The target was a DUF4440 domain-containing protein from Microbacterium.

Target sequence: MTPADLIERHVEAVLARIRADAQLSDDVFEGDVTGDPERYVNVWHDTGFFEPRSILGEHQDVDITFTIHSVGDNRWQATWVDGRVLAALNDVVLEVPGRRCWKLQPAGSQPVQKDDDVQPVKFFAVRRFVLHSTPKETP

Starting minibinder: MPELSPRRLEAVEAAARALERIGGGTGSAERALLFFLFYQPDDDDEAWREAARALGRSEEEVDRLYERLVARINPLTAEEFDEVERAAREALA

Computed backbone of the complex, before any changes:
Amino acid sequence: MTPADLIERHVEAVLARIRADAQLSDDVFEGDVTGDPERYVNVWHDTGFFEPRSILGEHQDVDITFTIHSVGDNRWQATWVDGRVLAALNDVVLEVPGRRCWKLQPAGSQPVQKDDDVQPVKFFAVRRFVLHSTPKETP
Amino acid sequence: MPELSPRRLEAVEAAARALERIGGGTGSAERALLFFLFYQPDDDDEAWREAARALGRSEEEVDRLYERLVARINPLTAEEFDEVERAAREALA
Repeated sequence: MTPADLIERHVEAVLARIRADAQLSDDVFEGDVTGDPERYVNVWHDTGFFEPRSILGEHQDVDITFTIHSVGDNRWQATWVDGRVLAALNDVVLEVPGRRCWKLQPAGSQPVQKDDDVQPVKFFAVRRFVLHSTPKETP
Repeated sequence: MPELSPRRLEAVEAAARALERIGGGTGSAERALLFFLFYQPDDDDEAWREAARALGRSEEEVDRLYERLVARINPLTAEEFDEVERAAREALA
């Protein structure tokens, strides 16, 4: 499994967790927002910070930072979306095949901001989580 | 100086009534903060000070009211949330 494939597995788990909220399910994106949704979640992630578990590099621990934008046409919508994202992810242990995931750790947030560089104007909140993931021990 | 316009006040009141109908219960401080959330002008450092002045509260109290309001709107379904927002928008039309 390549490092990129591993990161993708974790990203898919984060997306699935947010999409499990029926109030958000069809408006959760990874980087590229399609359509013209009134309100939505956009998930960004880094390329991971890898730490080998042995000097032979046989196992890899990874830290992945997710940056999540909660977006709406006004502050009220952005606030509501952000609150549901927090509820979906806070204190969650993700299920990723072959991995032991730790609780998502909050890594900062920003209050709702206006983005008037786009038309129509949007409002967004930013929330970050760090996911620590290690290989599952073999039986 | 930054006073609530009659139209903005009407929108705050409409949103507050909609929130009350769905079981939220809203006092005057929460109604003023709904104004902050809907019609806050540009993103500037003065926004929380304006909210505090409008509510007659410290900025720290406004932060706590905001957190309480978020906790009350977070469990709303999209339909319930849209009802509150629609009421506010109709008051502005």

All structures and binding outcomes here were computed, and none was measured in an experiment.

The first variant changed the binder's F to A at position 38, Q to D at 40 and P to A at 41. F38, in helix 2, had rested on the target's W76. In the following loop, Q40 had packed against and hydrogen-bonded to the target's R75, while P41 had made no lasting contact. The variant was predicted to bind worse than the starting design. A38 and D40 only grazed R75, A41 made a backbone hydrogen bond to it, and the binder's Y66 lost its bond to the target's T79. Removing a ring from W76 may have hurt, but the edits were not separated.

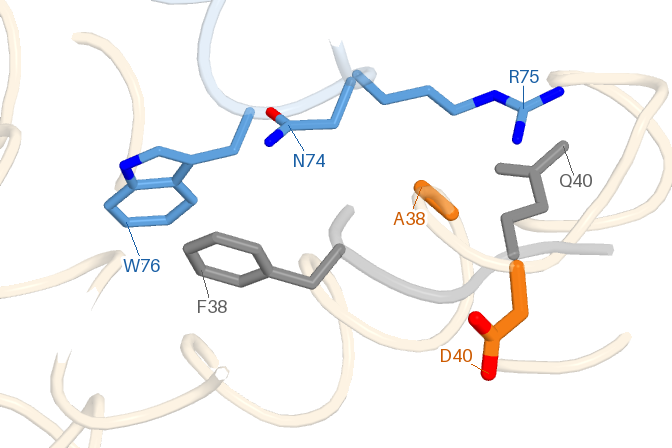
Q40D and F38A near the target's N74, R75 and W76, with old side chains in gray, new ones in orange and target residues in blue. Only one of the repeated predictions is pictured each time, with dashes for its possible hydrogen bonds; the discussion ignores those that don't recur across predictions.

Q to D at position 40 was next paired with D to Y at 82. Q40 had contacted the target's R75, and D82, in helix 5, had formed a salt bridge with the target's R39. Computed binding went down sharply. The complex could not be placed with confidence, leaving no new contacts to interpret. Tyrosine cannot supply the negative charge for that bridge, which may have contributed.

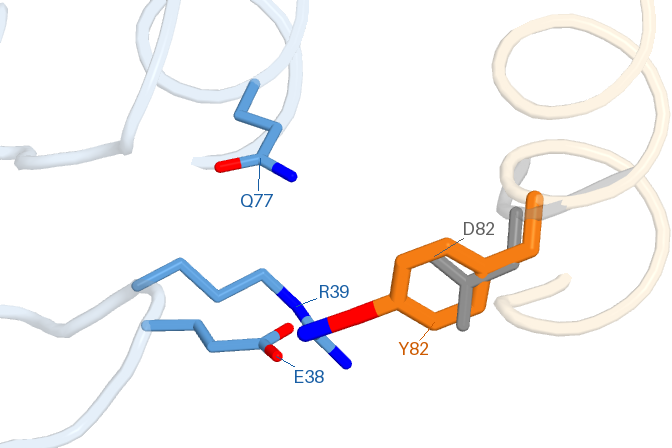
D82Y beside the target's E38, R39 and Q77.

A single edit, F to D at position 81, replaced a helix 5 ring that had lain against the target's R39, W76, Q77 and W80. This variant was expected to be a much weaker binder, and no reliable pose emerged. A small, charged side chain probably could not cover the two tryptophans and would be costly to bury there.

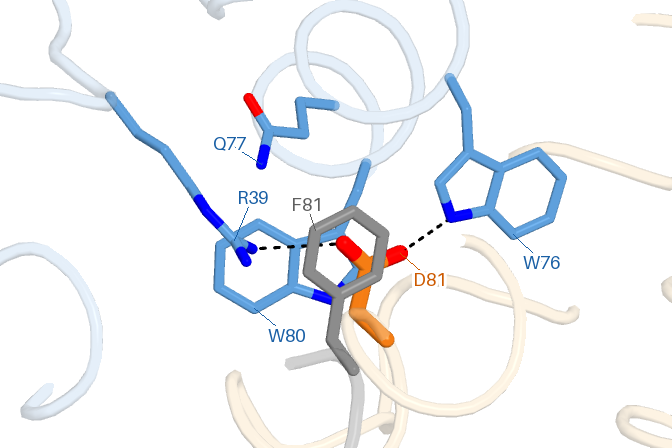
F81D among the target's R39, W76, Q77 and W80.

Another variant combined L to E at position 76, T to Y at 77 and F to M at 81. In the loop before helix 5, L76 had hydrogen-bonded through its backbone to the target's W80 and R84, and T77 had brushed the target's Q23 and W80. F81 had covered the tryptophan patch. The edits were predicted to diminish binding greatly. The pose was uncertain, so a disturbed loop could not be distinguished from the loss of the ring.

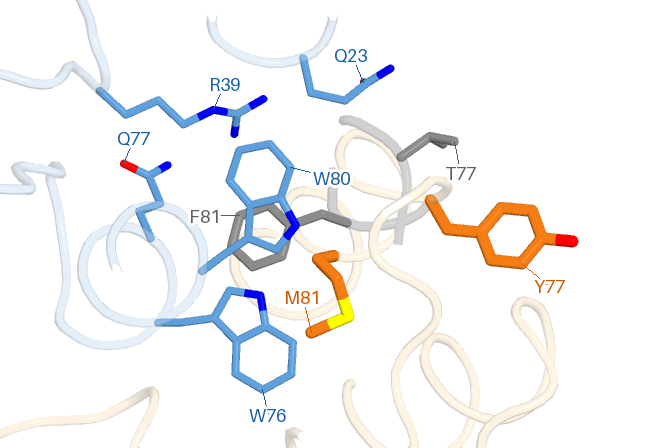
F81M and T77Y laid onto the earlier design's pose, near the target's Q23, R39, W76, Q77 and W80.

The next edits were F to L at position 36, Q to D at 40 and P to A at 41. Of the old residues, only Q40 had held a steady contact, with the target's R75. The variant was predicted to bind far better and became the incumbent, carrying all three edits forward. D40 packed on the target's F123, A41 skimmed its R75, K114 and F123, and L36 stayed clear of the target. Helix 2 engaged differently: F35 took over from L34 and L37 on the target's W76, adding a backbone hydrogen bond, and the backbone of F38 bonded to R75. Y66 lost its bond to the target's T79. This rearrangement may explain the gain. The same two loop edits had fared poorly alongside A38, so they were not sufficient in every setting.

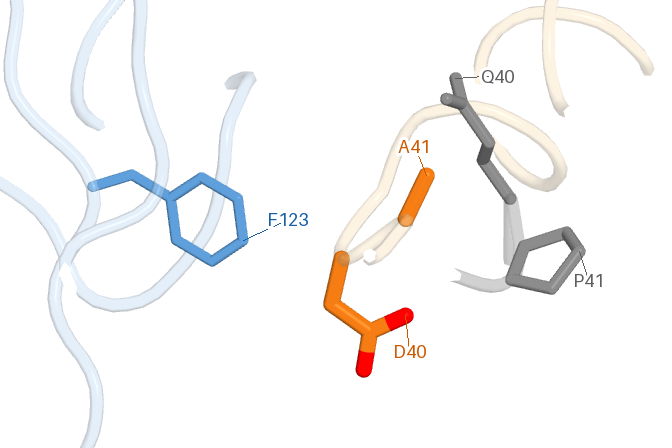
Q40D and P41A near the target's F123, with the old binder laid onto the new pose.

Y to Q at position 39 altered a helix 2 residue that, in the incumbent, had packed on the target's N74 and W76, hydrogen-bonded to N74 and made a backbone-to-backbone bond with R75. Computed binding fell far below the incumbent's. Q39 scarcely reached R75, F35 and F38 lost their backbone bonds, and L34 and L37 returned to W76. The tyrosine seemed to help hold helix 2 in its new position.

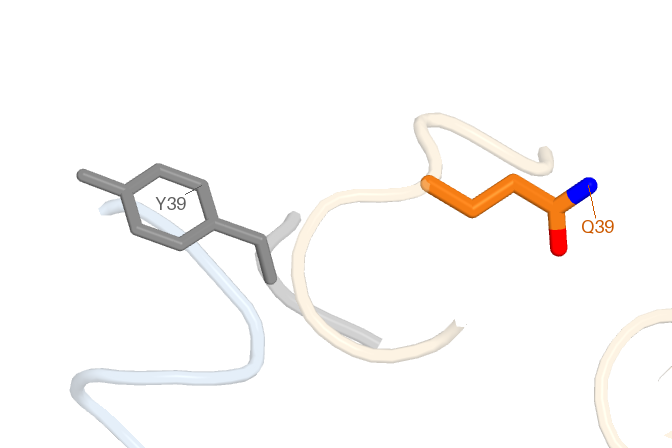
Y39Q with the old binder laid onto the new pose, where no target residue is near enough to be drawn.

E to D at position 85 shortened a helix 5 side chain that had hydrogen-bonded to the target's N74 and Q77, packed on Q77 and sat near the like-charged E38. This edit was predicted to boost binding and was kept in the new incumbent. D85 retained both hydrogen bonds and remained close to E38, but no longer packed on Q77. The contacts did not explain the gain, though a shorter, less flexible side chain might make the same bonds at lower cost.

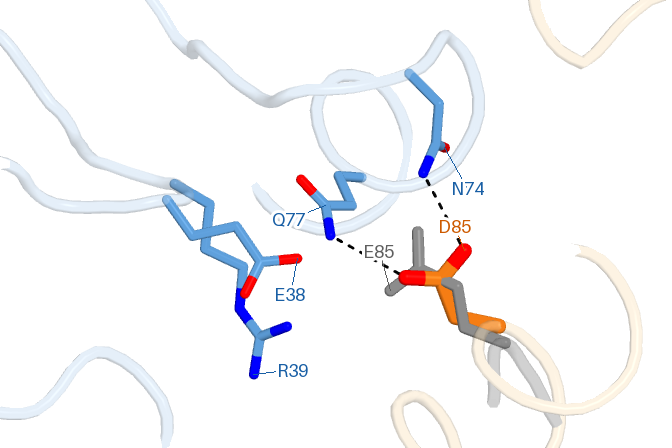
E85D with the target's E38, R39, N74 and Q77.

With Y to S at position 39, a small polar residue replaced the ring that had contacted the target's N74, R75 and W76. The variant was expected to be a far weaker binder than the incumbent. S39 made only glancing contact with the target's R75 and F123, and L34 and L37 again displaced F35 on W76. A hydroxyl without the ring was apparently not enough.

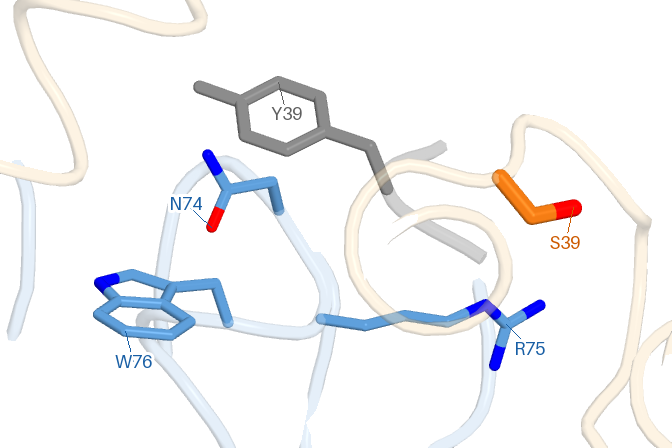
Y39S near the target's N74, R75 and W76.

F to A at position 38 was combined with D to A at 42. F38 had packed on the target's R75 and W76 and bonded to R75 through its backbone. D42, in the loop, had packed on and formed a salt bridge with the target's K114, close to the like-charged D116. Predicted binding dropped steeply. A38 still touched W76, but A42 only brushed R75, and F35 and Y39 lost their backbone bonds to the target. Removing both the ring and the charge probably loosened this stretch.

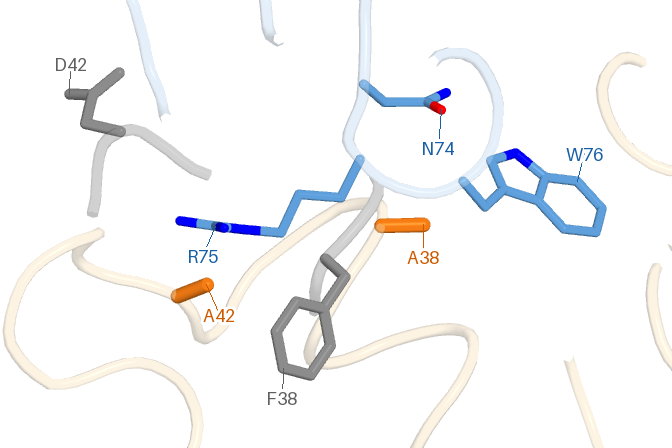
F38A and D42A near the target's N74, R75 and W76, with the old binder laid onto the new pose.

The following variant carried D to H at position 40, F to K at 81 and D to Y at 82. D40 had packed on the target's F123 and made a backbone hydrogen bond to its K114. F81 had covered the target's W76, Q77 and W80, and D82 had paired with its R39. The variant was predicted to bind much worse, and no dependable pose was found. A charge on the tryptophan patch and a broken salt bridge were both plausible causes.

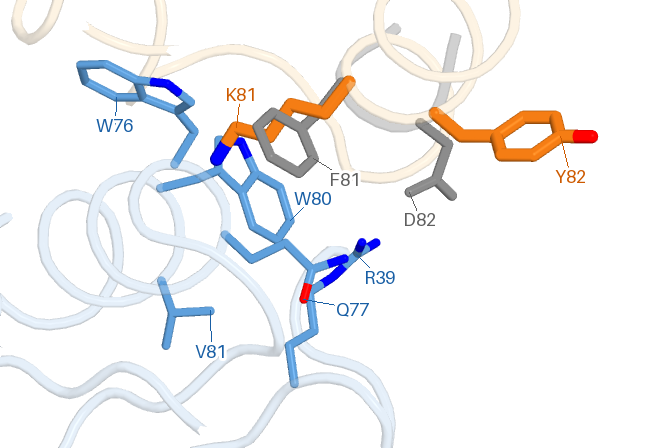
F81K and D82Y laid onto the earlier design's pose, near the target's R39, W76, Q77, W80 and V81.

L to F at position 69, N to S at 74 and T to M at 77 changed helix 4 and the loop after it. L69 had packed on the target's W76. The binder's N74 had lightly touched the target's T79, W80, G83 and R84, and T77 had grazed its Q23 and W80. In the predictions, this variant scored far below the incumbent. The binder adopted a different pose, with F69 off the target, S74 skimming the target's T79, D82 and G83, and M77 packed on its W76, T79, W80 and G83. The larger side chains may not have suited the earlier fit.

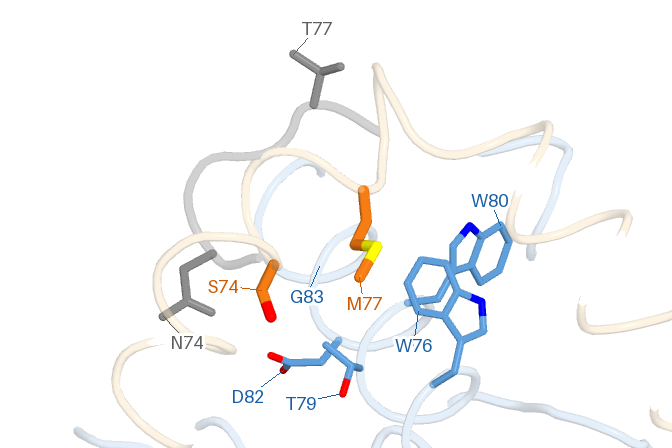
T77M and N74S near the target's W76, T79, W80, D82 and G83, with the old binder laid onto the new pose.

Next came L to I at position 34 and N to V at 74. L34 had just reached the target's W76, and the binder's N74 had sat loosely over the target's T79, W80, G83 and R84. The variant was expected to be a stronger binder and became the incumbent with both edits. I34 remained marginal, while V74 packed on G83 and made a backbone hydrogen bond to R84. A compact nonpolar side chain may suit the surface a glycine leaves exposed, although neither edit was tested alone.

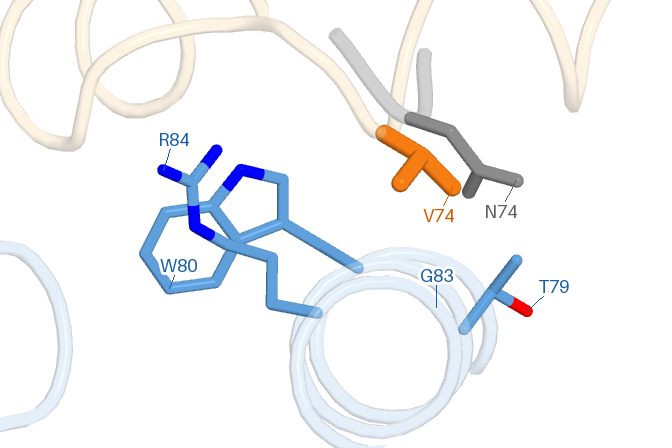
N74V against the target's T79, W80, G83 and R84.

F to A at position 38 and D to A at 42 were then applied to this incumbent, where F38 had contacted the target's R75 and W76 and D42 had paired with its K114. Computed binding went down by a wide margin. Neither alanine held a steady contact, and the binder's Y39 came away from the target's N74. New contacts from helices 4 and 5 apparently did not compensate.

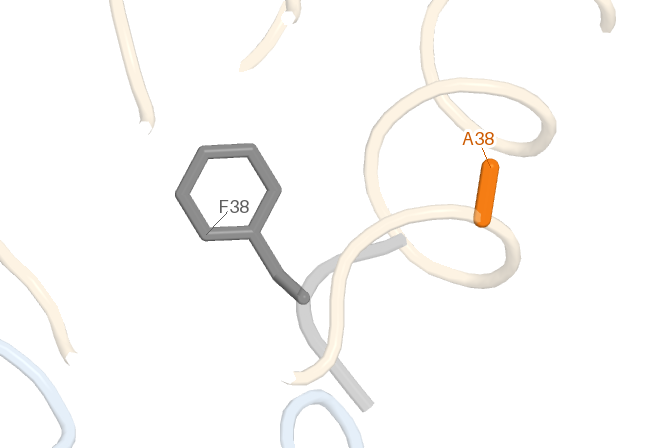
F38A with the old binder laid onto the new pose and no target residue close enough to show.

R to E at position 8 joined F to A at 38 and D to A at 42. R8, in helix 1, had made no steady contact, while F38 and D42 had held the target's R75, W76 and K114. These edits were predicted to diminish binding severely. E8 and A42 were off the target, A38 touched W76, and F35 lost its hold on that tryptophan. The distant charge reversal did not appear to offset the weakening around helix 2.

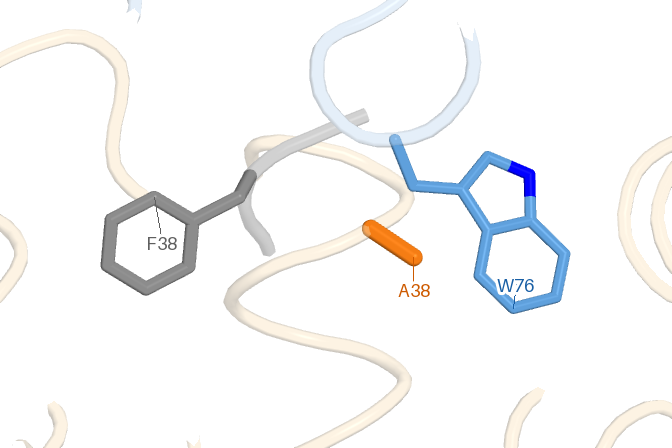
F38A beside the target's W76, with the old binder laid onto the new pose.

E to R at position 13 was also tried with F to A at 38 and D to A at 42. E13, in helix 1, had no lasting target contact; F38 had rested on the target's R75 and W76, and D42 had bridged to its K114. The result was predicted to bind far worse. R13 stayed off the target, A38 kept only the backbone bond to R75, and A42 brushed R75 and K114. The missing packing and charge pair were again the likely cause.

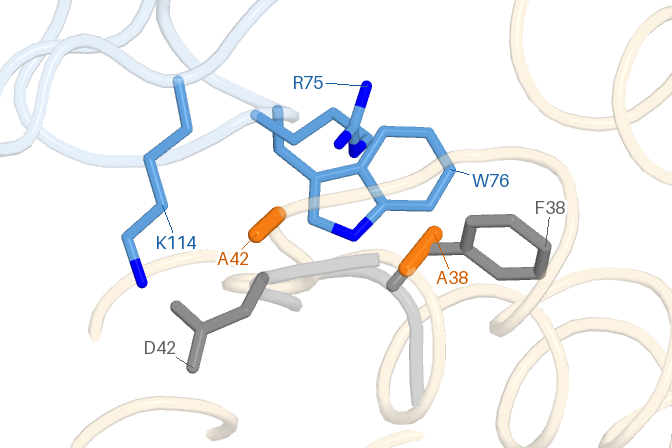
F38A and D42A with the target's R75, W76 and K114.

Another variant had R to E at position 8 and F to A at 38, leaving D42 in place. R8 had been away from the interface, and F38 had packed on the target's R75 and W76. Its computed binding scored below the incumbent's. E8 made no steady contact. A38 kept the backbone bond and touched W76 but no longer packed on R75, and D40 came off the target's F123. The drop was smaller than with A42 added, suggesting that the salt bridge cushioned the loss of the ring.

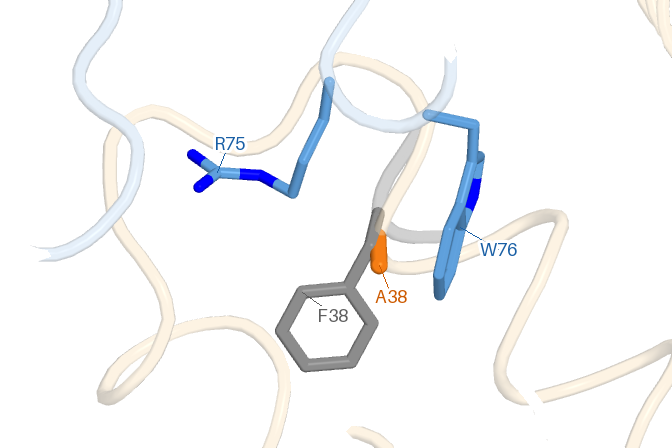
F38A next to the target's R75 and W76.

Y to K at position 39 put a flexible, positive side chain where the tyrosine had engaged the target's N74, R75 and W76. Predicted binding went down greatly. K39 packed only on N74, and D40 lost its contacts with the target's K114 and F123. Like glutamine and serine, lysine probably lacked the broad, rigid face needed here.

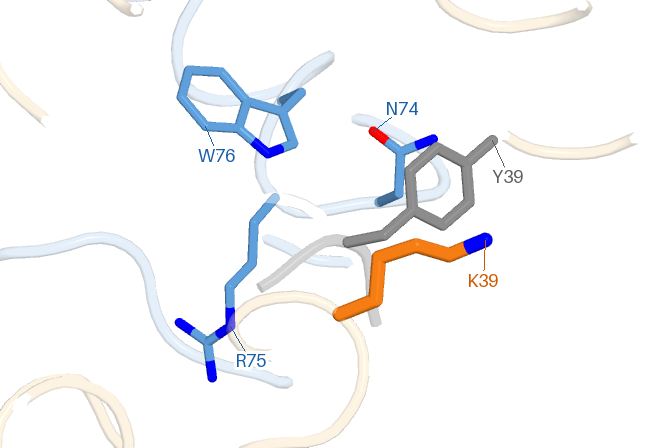
Y39K with the target's N74, R75 and W76.

F to G at position 38 came with L to I at 69 and D to S at 82. F38 had lain on the target's R75 and W76, L69 on W76, and D82 had formed the salt bridge with the target's R39. The variant was expected to be a much weaker binder. I69 still packed on W76 and S82 hydrogen-bonded to R39, but G38 hardly touched the target, and the binder's Y39 and D40 lost hydrogen bonds. Glycine may have loosened helix 2, and the lost charge pair may have added to the cost.

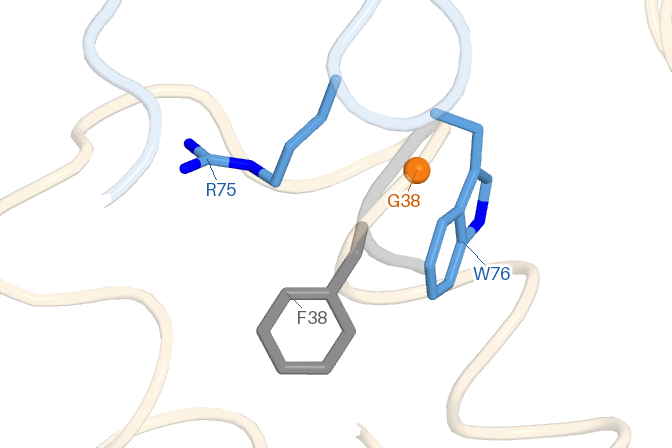
G38 in place of F38, near the target's R75 and W76.

A to I at position 15 was paired with D to A at 42. A15, in helix 1, had made no steady contact, and D42 had bridged to the target's K114. Computed binding was about unchanged, and the incumbent stayed. I15 remained off the target, A42 grazed K114, and I34 now packed on the target's W76. The bridge seemed dispensable with F38 present, though I15 could have masked a loss.

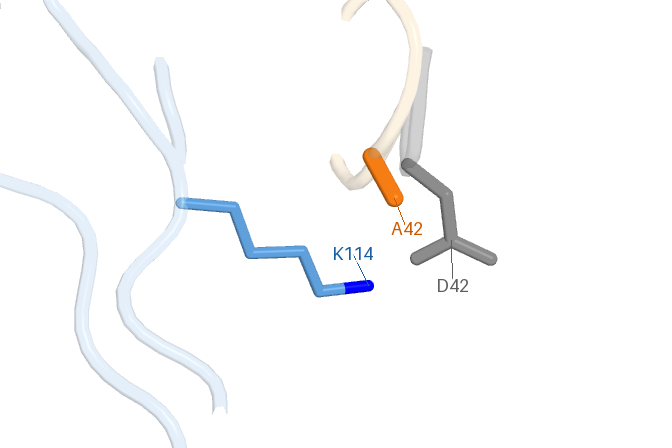
D42A beside the target's K114.

The best design overall therefore carried L to I at position 34, F to L at 36, Q to D at 40, P to A at 41, N to V at 74 and E to D at 85. It was predicted to bind far better than the starting design, with a confidently modelled interface.

Final sequence: MPELSPRRLEAVEAAARALERIGGGTGSAERALIFLLFYDADDDDEAWREAARALGRSEEEVDRLYERLVARIVPLTAEEFDEVDRAAREALA

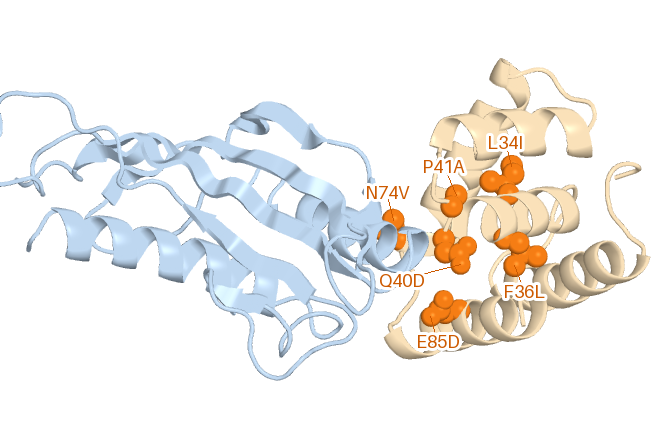
The whole final complex, with the target in pale blue, the binder in pale orange and side chains that differ from the start as orange spheres.

The predictions favored aromatic and other nonpolar side chains around the target's W76 and W80. Binder F35, F38, Y39, Y66, L69, I73 and F81 all packed on W76, with I73, A78 and F81 covering W80. Single edits gave the clearest support to tyrosine at 39 and phenylalanine at 81. Every variant lacking F38 also fared worse, although each carried other edits. Compact valine at 74 appeared to suit the target's G83.

Around this core, the predictions favored keeping the backbone hydrogen bonds from binder positions 35 and 38 to 40 to the target's R75, W76 and K114, and from 74, 76 and 78 to its Q23, W80 and R84. Acidic side chains met the target's basic ones: D82 with R39, D44 with R75 and D42 with K114, the last seeming to matter mainly when F38 was absent. At 85, aspartate was preferred to glutamate for bonding to the target's N74 and Q77. The changes to avoid, by these predictions, were polar or charged replacements for the rings at 39 and 81, very small residues at 38 and, less certainly, loss of the negative charge at 82.